# Side-chain edits at the interface of a nanobody and a RelE/ParE family toxin

The starting design was a 112-residue nanobody (VHH) modelled against a type II toxin-antitoxin system RelE/ParE family toxin from Sphingomonas, whose sequence here may represent one domain of the protein. No laboratory measurement was made: every structure and every verdict on an edit came from computational prediction.

Target sequence: MHTVIETNAYLRAAKLAGVDDDERSAIVDLIAENPEAGDIMPGCGGARKLRVAREGGGKSGGYRVVTYFAGEAFPVFLLTVFPKNVKTNLTKDEQNTFAGACKRLTDGLGGR

Starting nanobody sequence: EVQLVESGGGLVQAGGSLRLSCVASGIDISDDLMAWYRQPPGNERDWVATINGDKLYYADSVKGRFTVSRDNAKNTLYLQMNSLEPEDTATYYCWDLDYGIWGQGTLVTVSS

Predicted complex (target, then binder):
Amino acid sequence: MHTVIETNAYLRAAKLAGVDDDERSAIVDLIAENPEAGDIMPGCGGARKLRVAREGGGKSGGYRVVTYFAGEAFPVFLLTVFPKNVKTNLTKDEQNTFAGACKRLTDGLGGR
Amino acid sequence: EVQLVESGGGLVQAGGSLRLSCVASGIDISDDLMAWYRQPPGNERDWVATINGDKLYYADSVKGRFTVSRDNAKNTLYLQMNSLEPEDTATYYCWDLDYGIWGQGTLVTVSS
């Protein structure tokens, strides 16, 4: 199992998206078992987007979780999450928060 | 000026203990995701430990021996290192993800 770290941006996004405690734990477990799950997002410095199914799929869809994994010597960071039924993507504020977190991670983990 | 300054490094015999400090100035670290990394001589930087709120995370190589903590009143991050081994020899760096800054490092040498 790989170490998964929930960033402050992720925790705020999870609260806004209505991700409950059991769902947060399930997302962490899923990513800990497969740190490279999901697809690389072009232009985001190596961040990945993963679609996660939600129990009770007859009501609302699942979630889209954004992660960053620099390699085996590093933890996996959860950067943001939003509900699958949100069709228009992130708000501008959410995009700016995500871009800032991603940039700080890539700059820091790029080594100095 | 915004900076992180590590201290508390030095020479210690295997089995010994050290406490590292990282004092922040120019920023308030109370709510930040903070981490310790280390760079062994001639090697790449490795993740050691992370604190975010009440959540504490450790690399497998240090679990049970190292404890990360934070004193908000002193704006200081700590790393308590017990049961030190020669493999723990490295320059230890403090990192703040939310501000994207590193300290300059403090050298820990563990002799056999």
């Amino acid at each position: 199992m790989h170490t998964v770290i929930e960033t402050n941006a992720y925790l705020r996004a999870a609260k806004l998206a209505g991700v409950d405690d059991d769902e947060r734990s399930a997302i962490v477990d899923l990513i800990a078992e497969n740190p490279e799950a999901g697809d690389i997002m072009p232009g985001c410095g190596g961040a990945r987007k993963l679609r996660v199914a939600r129990e009770g799929g007859g009501k609302s869809g699942g979630y889209r979780v954004v992660t960053y994994f620099a390699g085996e010597a590093f933890p996996v960071f959860l950067l943001t999450v939003f509900p699958k039924n949100v069709k228009t993507n992130l708000t501008k504020d959410e995009q700016n928060t995500f871009a800032g977190a991603c940039k700080r991670l890539t700059d820091g983990l790029g080594g100095r | 000026e915004v900076q992180l300054v590590e201290s508390g490094g030095g020479l210690v015999q295997a089995g010994g203990s050290l406490r590292l400090s990282c004092v922040a100035s120019g920023i308030d670290i109370s709510d930040d995701l903070m981490a310790w990394y280390r760079q062994p001589p001639g090697n790449e930087r490795d993740w050691v430990a992370t604190i975010n709120g009440d959540k504490l995370y450790y690399a497998d190589s240090v679990k049970g021996r190292f404890t990360v903590s934070r004193d908000n009143a002193k704006n200081t991050l700590y790393l308590q290192m017990n049961s030190l081994e020669p493999e723990d020899t490295a320059t230890y760096y403090c990192w703040d993800l939310d501000y994207g800054i590193w300290g300059q490092g403090t050298l820990v040498t563990v002799s056999s």

Residues are numbered sequentially along each chain, with no antibody numbering scheme applied.

The nanobody sat across the target's N-terminal segment and C-terminal region. At the former, the target's Asn8 formed hydrogen bonds with the backbone of the binder's Asp31 (CDR1), with Asn52 (CDR2) and with Asp98 (CDR3). Asn52 also bonded to the backbone of target Glu6. Binder Leu33 rested on target Thr7, Thr50 on Ile5, and Tyr57 on Thr3 and Ile5.

In CDR3, Trp95 lay against the target's Phe77 and Leu105, and Leu97 against its Thr7 and Leu105, while the backbones of Leu97 and Asp98 bonded to target Arg104. The framework also took part, with Tyr37 meeting target Phe74 and Leu109, Trp47 covering Thr3 and Pro75, and Trp102 touching Gly108.

Each trial edited the current lead, the best design up to that point, and was compared with it. The starting design held that role first.

## Trial 1: D98V

The edit D98V, in CDR3, ranked far worse than the starting design. Aspartate had hydrogen-bonded to the target's Asn8 and, through its backbone, to Arg104, whereas the valine variant could not be placed on the target with confidence. Valine has no polar side-chain atoms, so the loss of a partner for the Asn8 amide was a plausible cause. The edit was discarded.

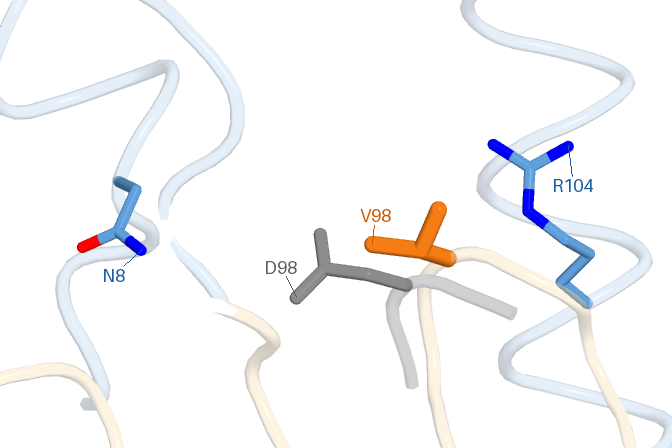
The D98V site with target Asn8 and Arg104, showing the old side chain in gray, the new one in orange and target residues in blue, as in all close-ups. These views use one predicted model apiece and draw its polar contacts as dashes; the text goes by what most predictions agree on, which may be fewer bonds.

## Trial 2: Y57E

Computed binding went down sharply with Y57E in CDR2. The tyrosine ring had lain over the target's Thr3 and Ile5, and with glutamate no reliable complex emerged. A flexible, negatively charged side chain was probably a poor cover for the nonpolar surface of Ile5. Tyrosine stayed in the current lead.

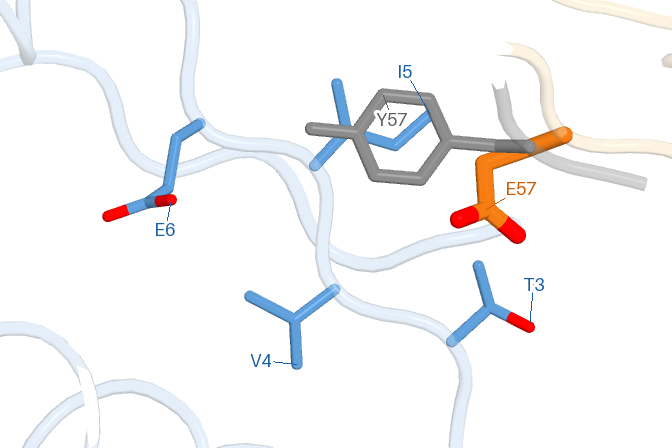
Close-up of Y57E with target Thr3, Val4, Ile5 and Glu6.

## Trial 3: N52F

N52F, also in CDR2, was predicted to impair binding severely and was rejected. Asparagine had bridged the backbone of target Glu6 and the nearby Asn8 with hydrogen bonds. Phenylalanine could form neither bond and needed much more room. Since the variant's pose was uncertain, the effects of lost polarity and added bulk could not be separated.

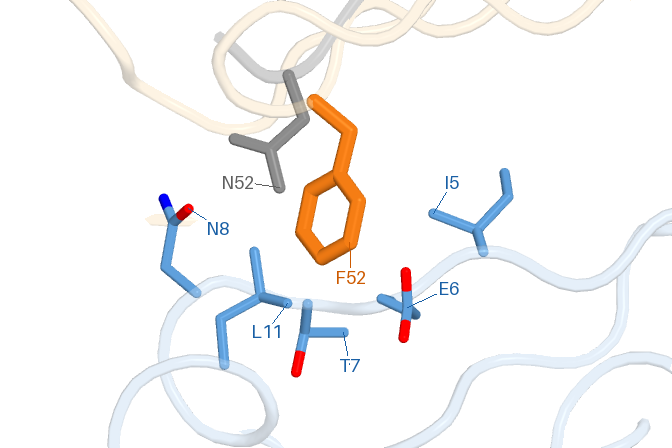
N52F laid onto the earlier design's pose, with target Ile5, Glu6, Thr7, Asn8 and Leu11.

## Trial 4: L33P

Predicted affinity decreased steeply with L33P in CDR1. Leucine had nestled against the target's Thr7, but the proline variant had no dependable binding mode. Proline has a shorter reach, lacks a backbone NH and restricts the chain, so it may have both removed the contact and distorted the end of the loop. Leucine was retained.

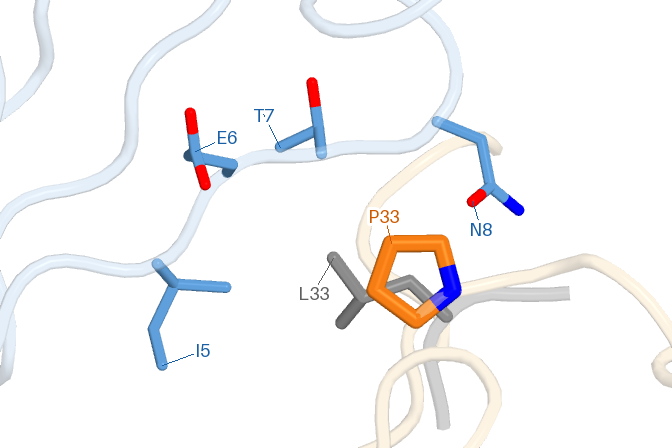
The L33P site beside target Ile5, Glu6, Thr7 and Asn8.

## Trial 5: N52D

Returning to CDR2, N52D ranked far below the current lead and was dropped. The asparagine's bonds to target Glu6 and Asn8 gave way to a complex that could not be modelled convincingly. Aspartate is almost the same size as asparagine, so bulk alone could not account for this position's sensitivity. The likelier requirement was the neutral amide, which can donate a hydrogen bond as well as accept one.

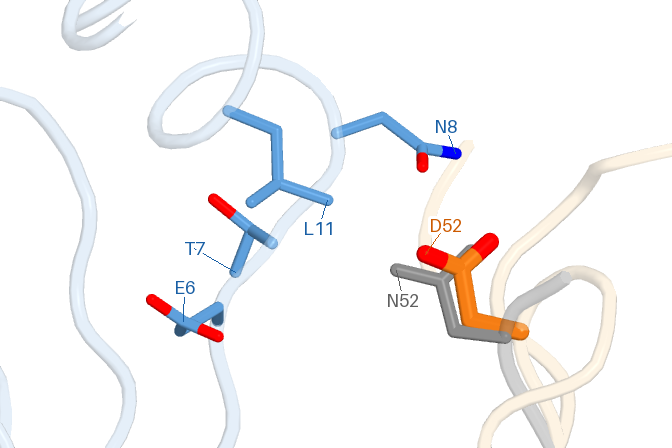
N52D superimposed on the earlier design's pose, with target Glu6, Thr7, Asn8 and Leu11.

## Trial 6: Y58L

Y58L was predicted to diminish binding, and the current lead was unchanged. At this CDR2 position, tyrosine and leucine alike only grazed the target's Thr3, so the contacts did not explain the decline. The ring may have helped support the nanobody's own structure beside the interface.

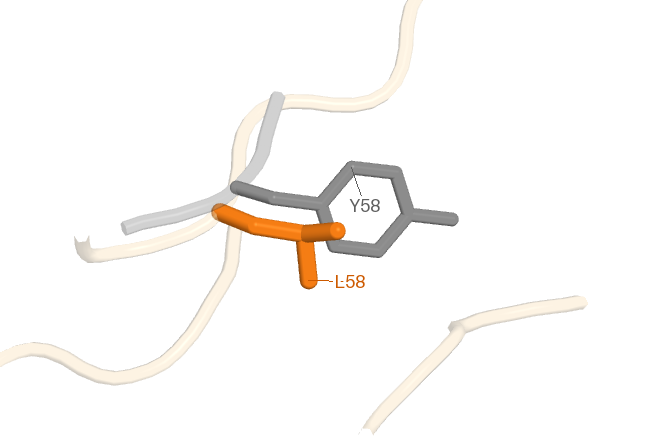
Close-up of Y58L, with no target residue near enough to be drawn.

## Trial 7: L33H

With L33H in CDR1, computed binding fell a long way. Leucine's contact with target Thr7 had no identifiable successor, because the variant did not settle into a trustworthy pose. Histidine is flat and polar but leaves the backbone NH intact. Taken with the proline result, this suggested that the site depended on leucine's shape and nonpolar reach. The edit was not kept.

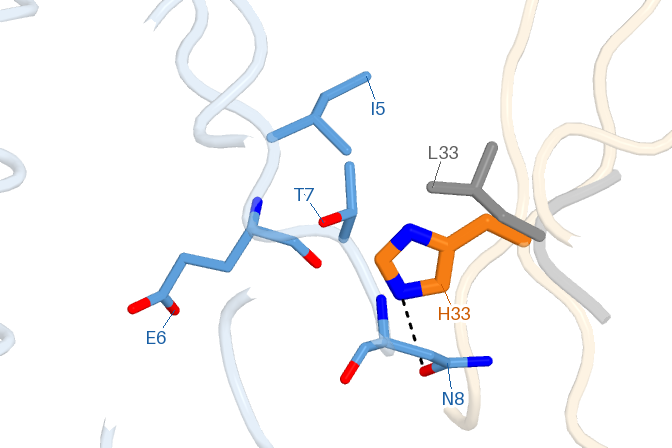
The L33H site with target Ile5, Glu6, Thr7 and Asn8.

## Trial 8: G100W

The CDR3 edit G100W ranked much worse and was set aside. Glycine had only brushed the target's Arg104, and the tryptophan variant's placement was unresolved. With so little contact to lose, the cost probably came from crowding by the indole ring, or from the loss of a backbone conformation that glycine adopts easily.

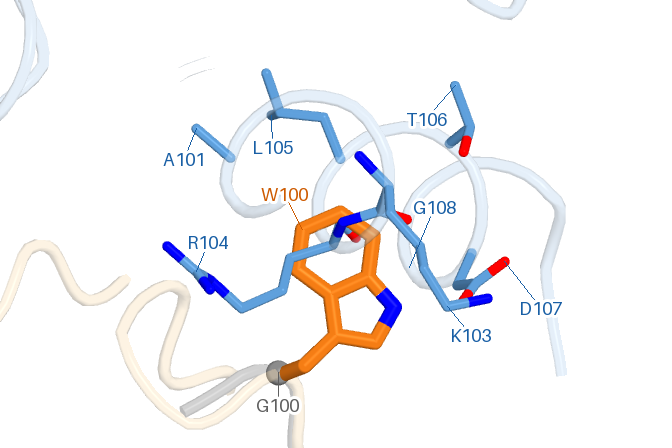
G100W laid onto the earlier design's pose, with target Ala101, Lys103, Arg104, Leu105, Thr106, Asp107 and Gly108.

## Trial 9: D31H

D31H, in CDR1, was predicted to improve binding, and this variant became the current lead. Both aspartate and histidine bonded to the target's Asn8 through the backbone, which any ordinary side chain could leave intact. No new contact accounted for the gain. Removing a negative charge at the edge of the interface may have helped.

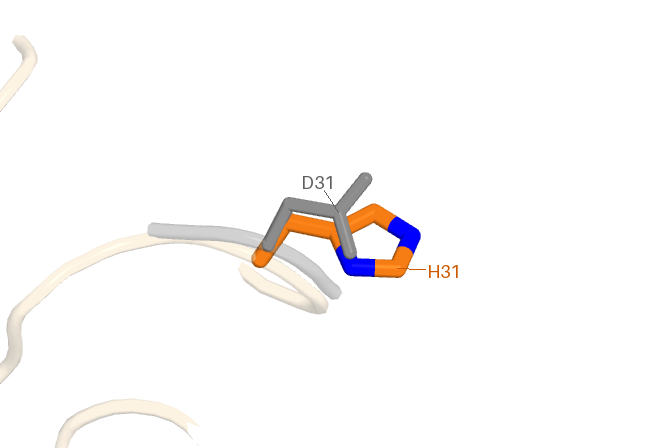
Close-up of D31H, where no target residue lies close enough to be shown.

## Trial 10: D32W

At the next CDR1 position, D32W caused a large decrease in predicted affinity. Aspartate had made only glancing contact with target Asn8, yet the tryptophan variant yielded no credible complex. The large ring may have crowded the hydrogen bonds around Asn8, or the aspartate may have been shaping the loop. The current lead kept Asp32.

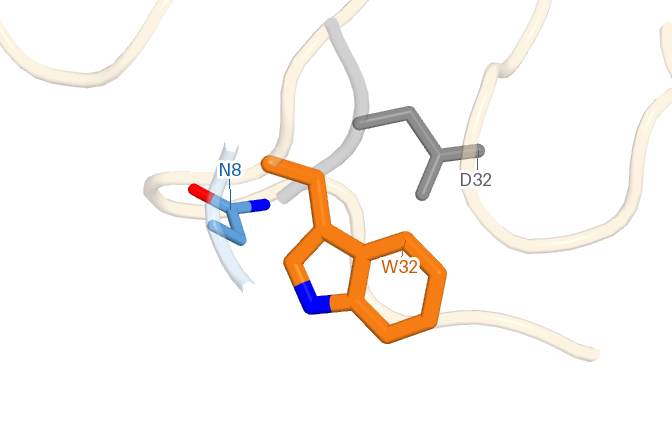
The D32W site next to target Asn8.

## Trial 11: H31R

H31R in CDR1 left computed binding essentially unchanged, so histidine was retained. Arginine preserved the backbone hydrogen bond to the target's Asn8. That two such different side chains performed alike fitted the idea that the earlier gain came from removing aspartate, with no further benefit from a full positive charge.

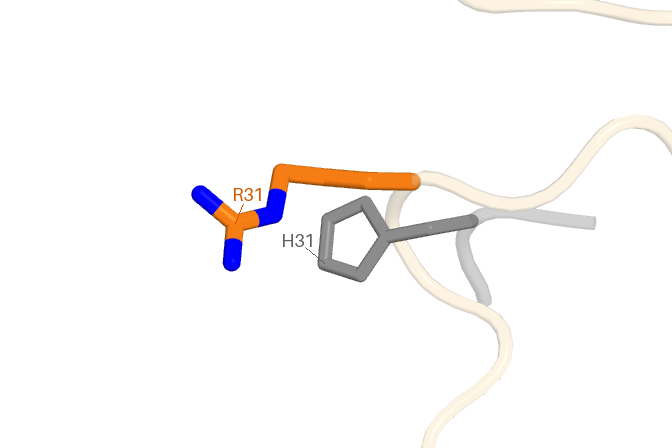
Close-up of H31R, with no target residue within drawing range.

## Trial 12: N52V

The CDR2 edit N52V was predicted to diminish binding greatly and was discarded. Asparagine's hydrogen bonds to target Glu6 and Asn8 were unavailable to valine, and the variant's position on the target was again in doubt. Aromatic, acidic and small nonpolar replacements had now all fared badly, which pointed to the amide itself as the feature that mattered.

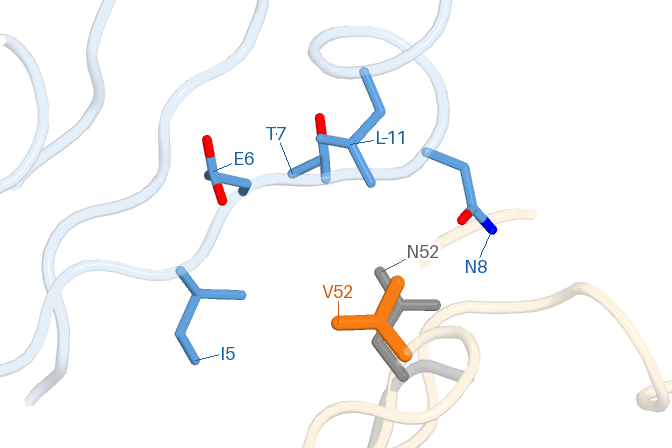
Close-up of N52V with target Ile5, Glu6, Thr7, Asn8 and Leu11.

## Trial 13: Y57H

Predicted affinity increased with Y57H in CDR2, and the edit joined D31H in the current lead. Histidine covered the target's Thr3 and Ile5 as tyrosine had. Given the glutamate result, the position appeared to favor a flat, largely uncharged ring.

Contacts also changed elsewhere. Binder Tyr37 gained a hydrogen bond to the backbone of target Leu109, and both Tyr37 and Arg45 came to rest on target Gly111. Meanwhile, binder Asn52 lost its bond to the Glu6 backbone, Trp95 left Phe77, and Leu97 lost its backbone bond to Arg104. The smaller ring may have let the framework settle closer to the target's C-terminus. The Glu6 bond was apparently dispensable in this arrangement.

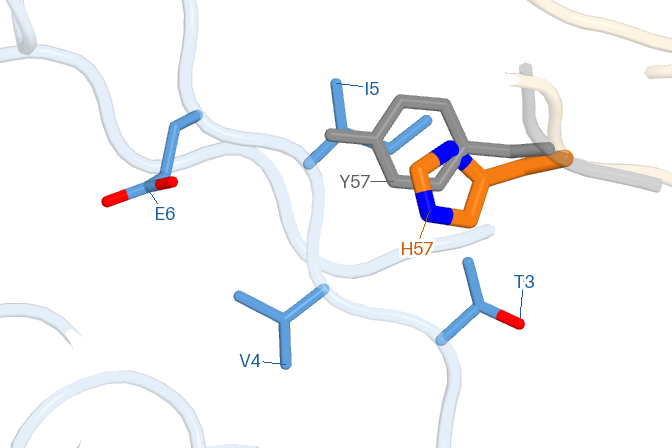
The Y57H site with target Thr3, Val4, Ile5 and Glu6.

## Trial 14: D98E

D98E, in CDR3, ranked about level with the current lead and was not adopted. Like aspartate, glutamate both hydrogen-bonded to and lay against the target's Asn8, although binder Leu97 lost its contact with target Thr7. Set beside the valine result, this suggested that the carboxylate mattered more than the exact length of the side chain.

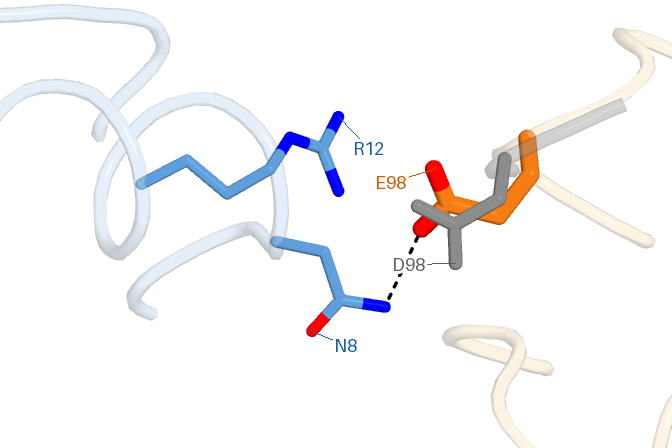
Close-up of D98E with target Asn8 and Arg12.

## Trial 15: G100R

Computed binding dropped heavily with G100R in CDR3, and glycine stayed. In the current lead this glycine had no persistent contact with the target, and the arginine variant produced no well-defined complex. Repulsion from target Arg104 was possible, but neutral tryptophan had also been very unfavorable. A need for glycine's small size or backbone freedom fitted both results better.

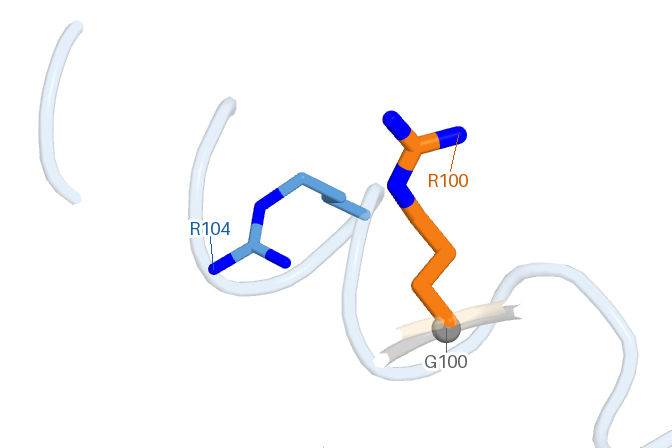
G100R placed on the earlier design's pose, with target Arg104.

## Trial 16: W95S

W95S, in CDR3, was predicted to boost binding and was carried forward. Tryptophan had by this stage been resting on the target's Gly108, whereas serine made no lasting target contact, and the nanobody shifted its pose. Binder Leu33 gained contact with target Ile5, and Leu97 with Leu105. Binder Tyr37 moved its hydrogen bond from the backbone of target Leu109 to that of Leu105, and stopped packing against Leu109 and Gly111. Removing the bulky indole probably allowed the neighboring side chains to fit more closely against the target's hydrophobic residues.

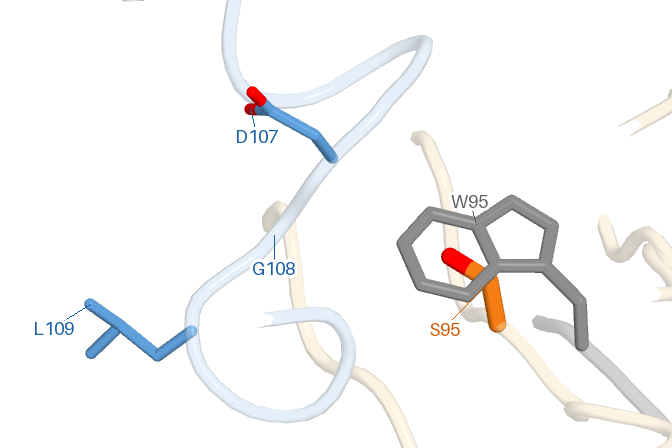
The W95S site with target Asp107, Gly108 and Leu109.

## The resulting design

The best design overall carried D31H, Y57H and W95S. It ranked far better than the starting design, and its interface was predicted with confidence.

Final nanobody sequence: EVQLVESGGGLVQAGGSLRLSCVASGIDISHDLMAWYRQPPGNERDWVATINGDKLHYADSVKGRFTVSRDNAKNTLYLQMNSLEPEDTATYYCSDLDYGIWGQGTLVTVSS

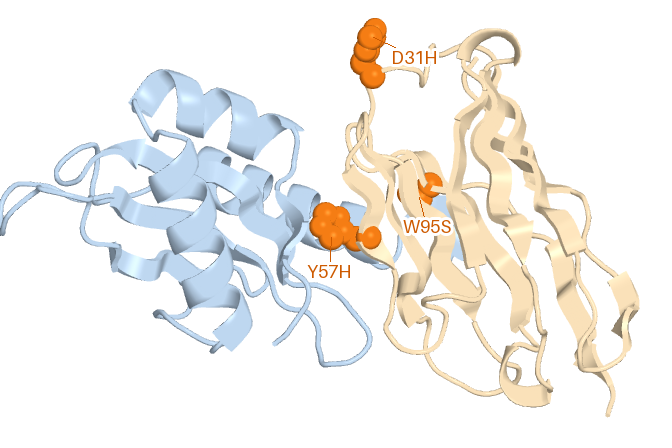
The whole final complex, with the target in pale blue, the binder in pale orange and the side chains that differ from the start as orange spheres.

## What the target wants from a binder

The predictions favored a precise polar arrangement around the target's Asn8, supplied by the binder's backbone at position 31, an amide at 52 and a carboxylate of either length at 98. Beside it, they favored leucine at 33, over target Ile5 and Thr7, and a ring at 57, preferably histidine, over Thr3 and Ile5. Histidine or arginine suited position 31 better than aspartate, and serine suited position 95 better than tryptophan.

The rest of the modelled interface came from residues that were never varied, so their importance was inferred from contacts alone. Binder Leu97 covered target Phe77 and Leu105, while Tyr37, Asp46 and Trp47 engaged the loop from Ala73 to Pro75. Tyr37, Arg45 and Trp102 bonded to the target's backbone at Leu105, Gly111 and Arg104, respectively.

The predictions disfavored phenylalanine, aspartate or valine at binder position 52, valine at 98, glutamate at 57, proline or histidine at 33, and leucine at 58. They also argued against placing large side chains at Asp32 or Gly100, where a near absence of target contact did not mean there was freedom to edit.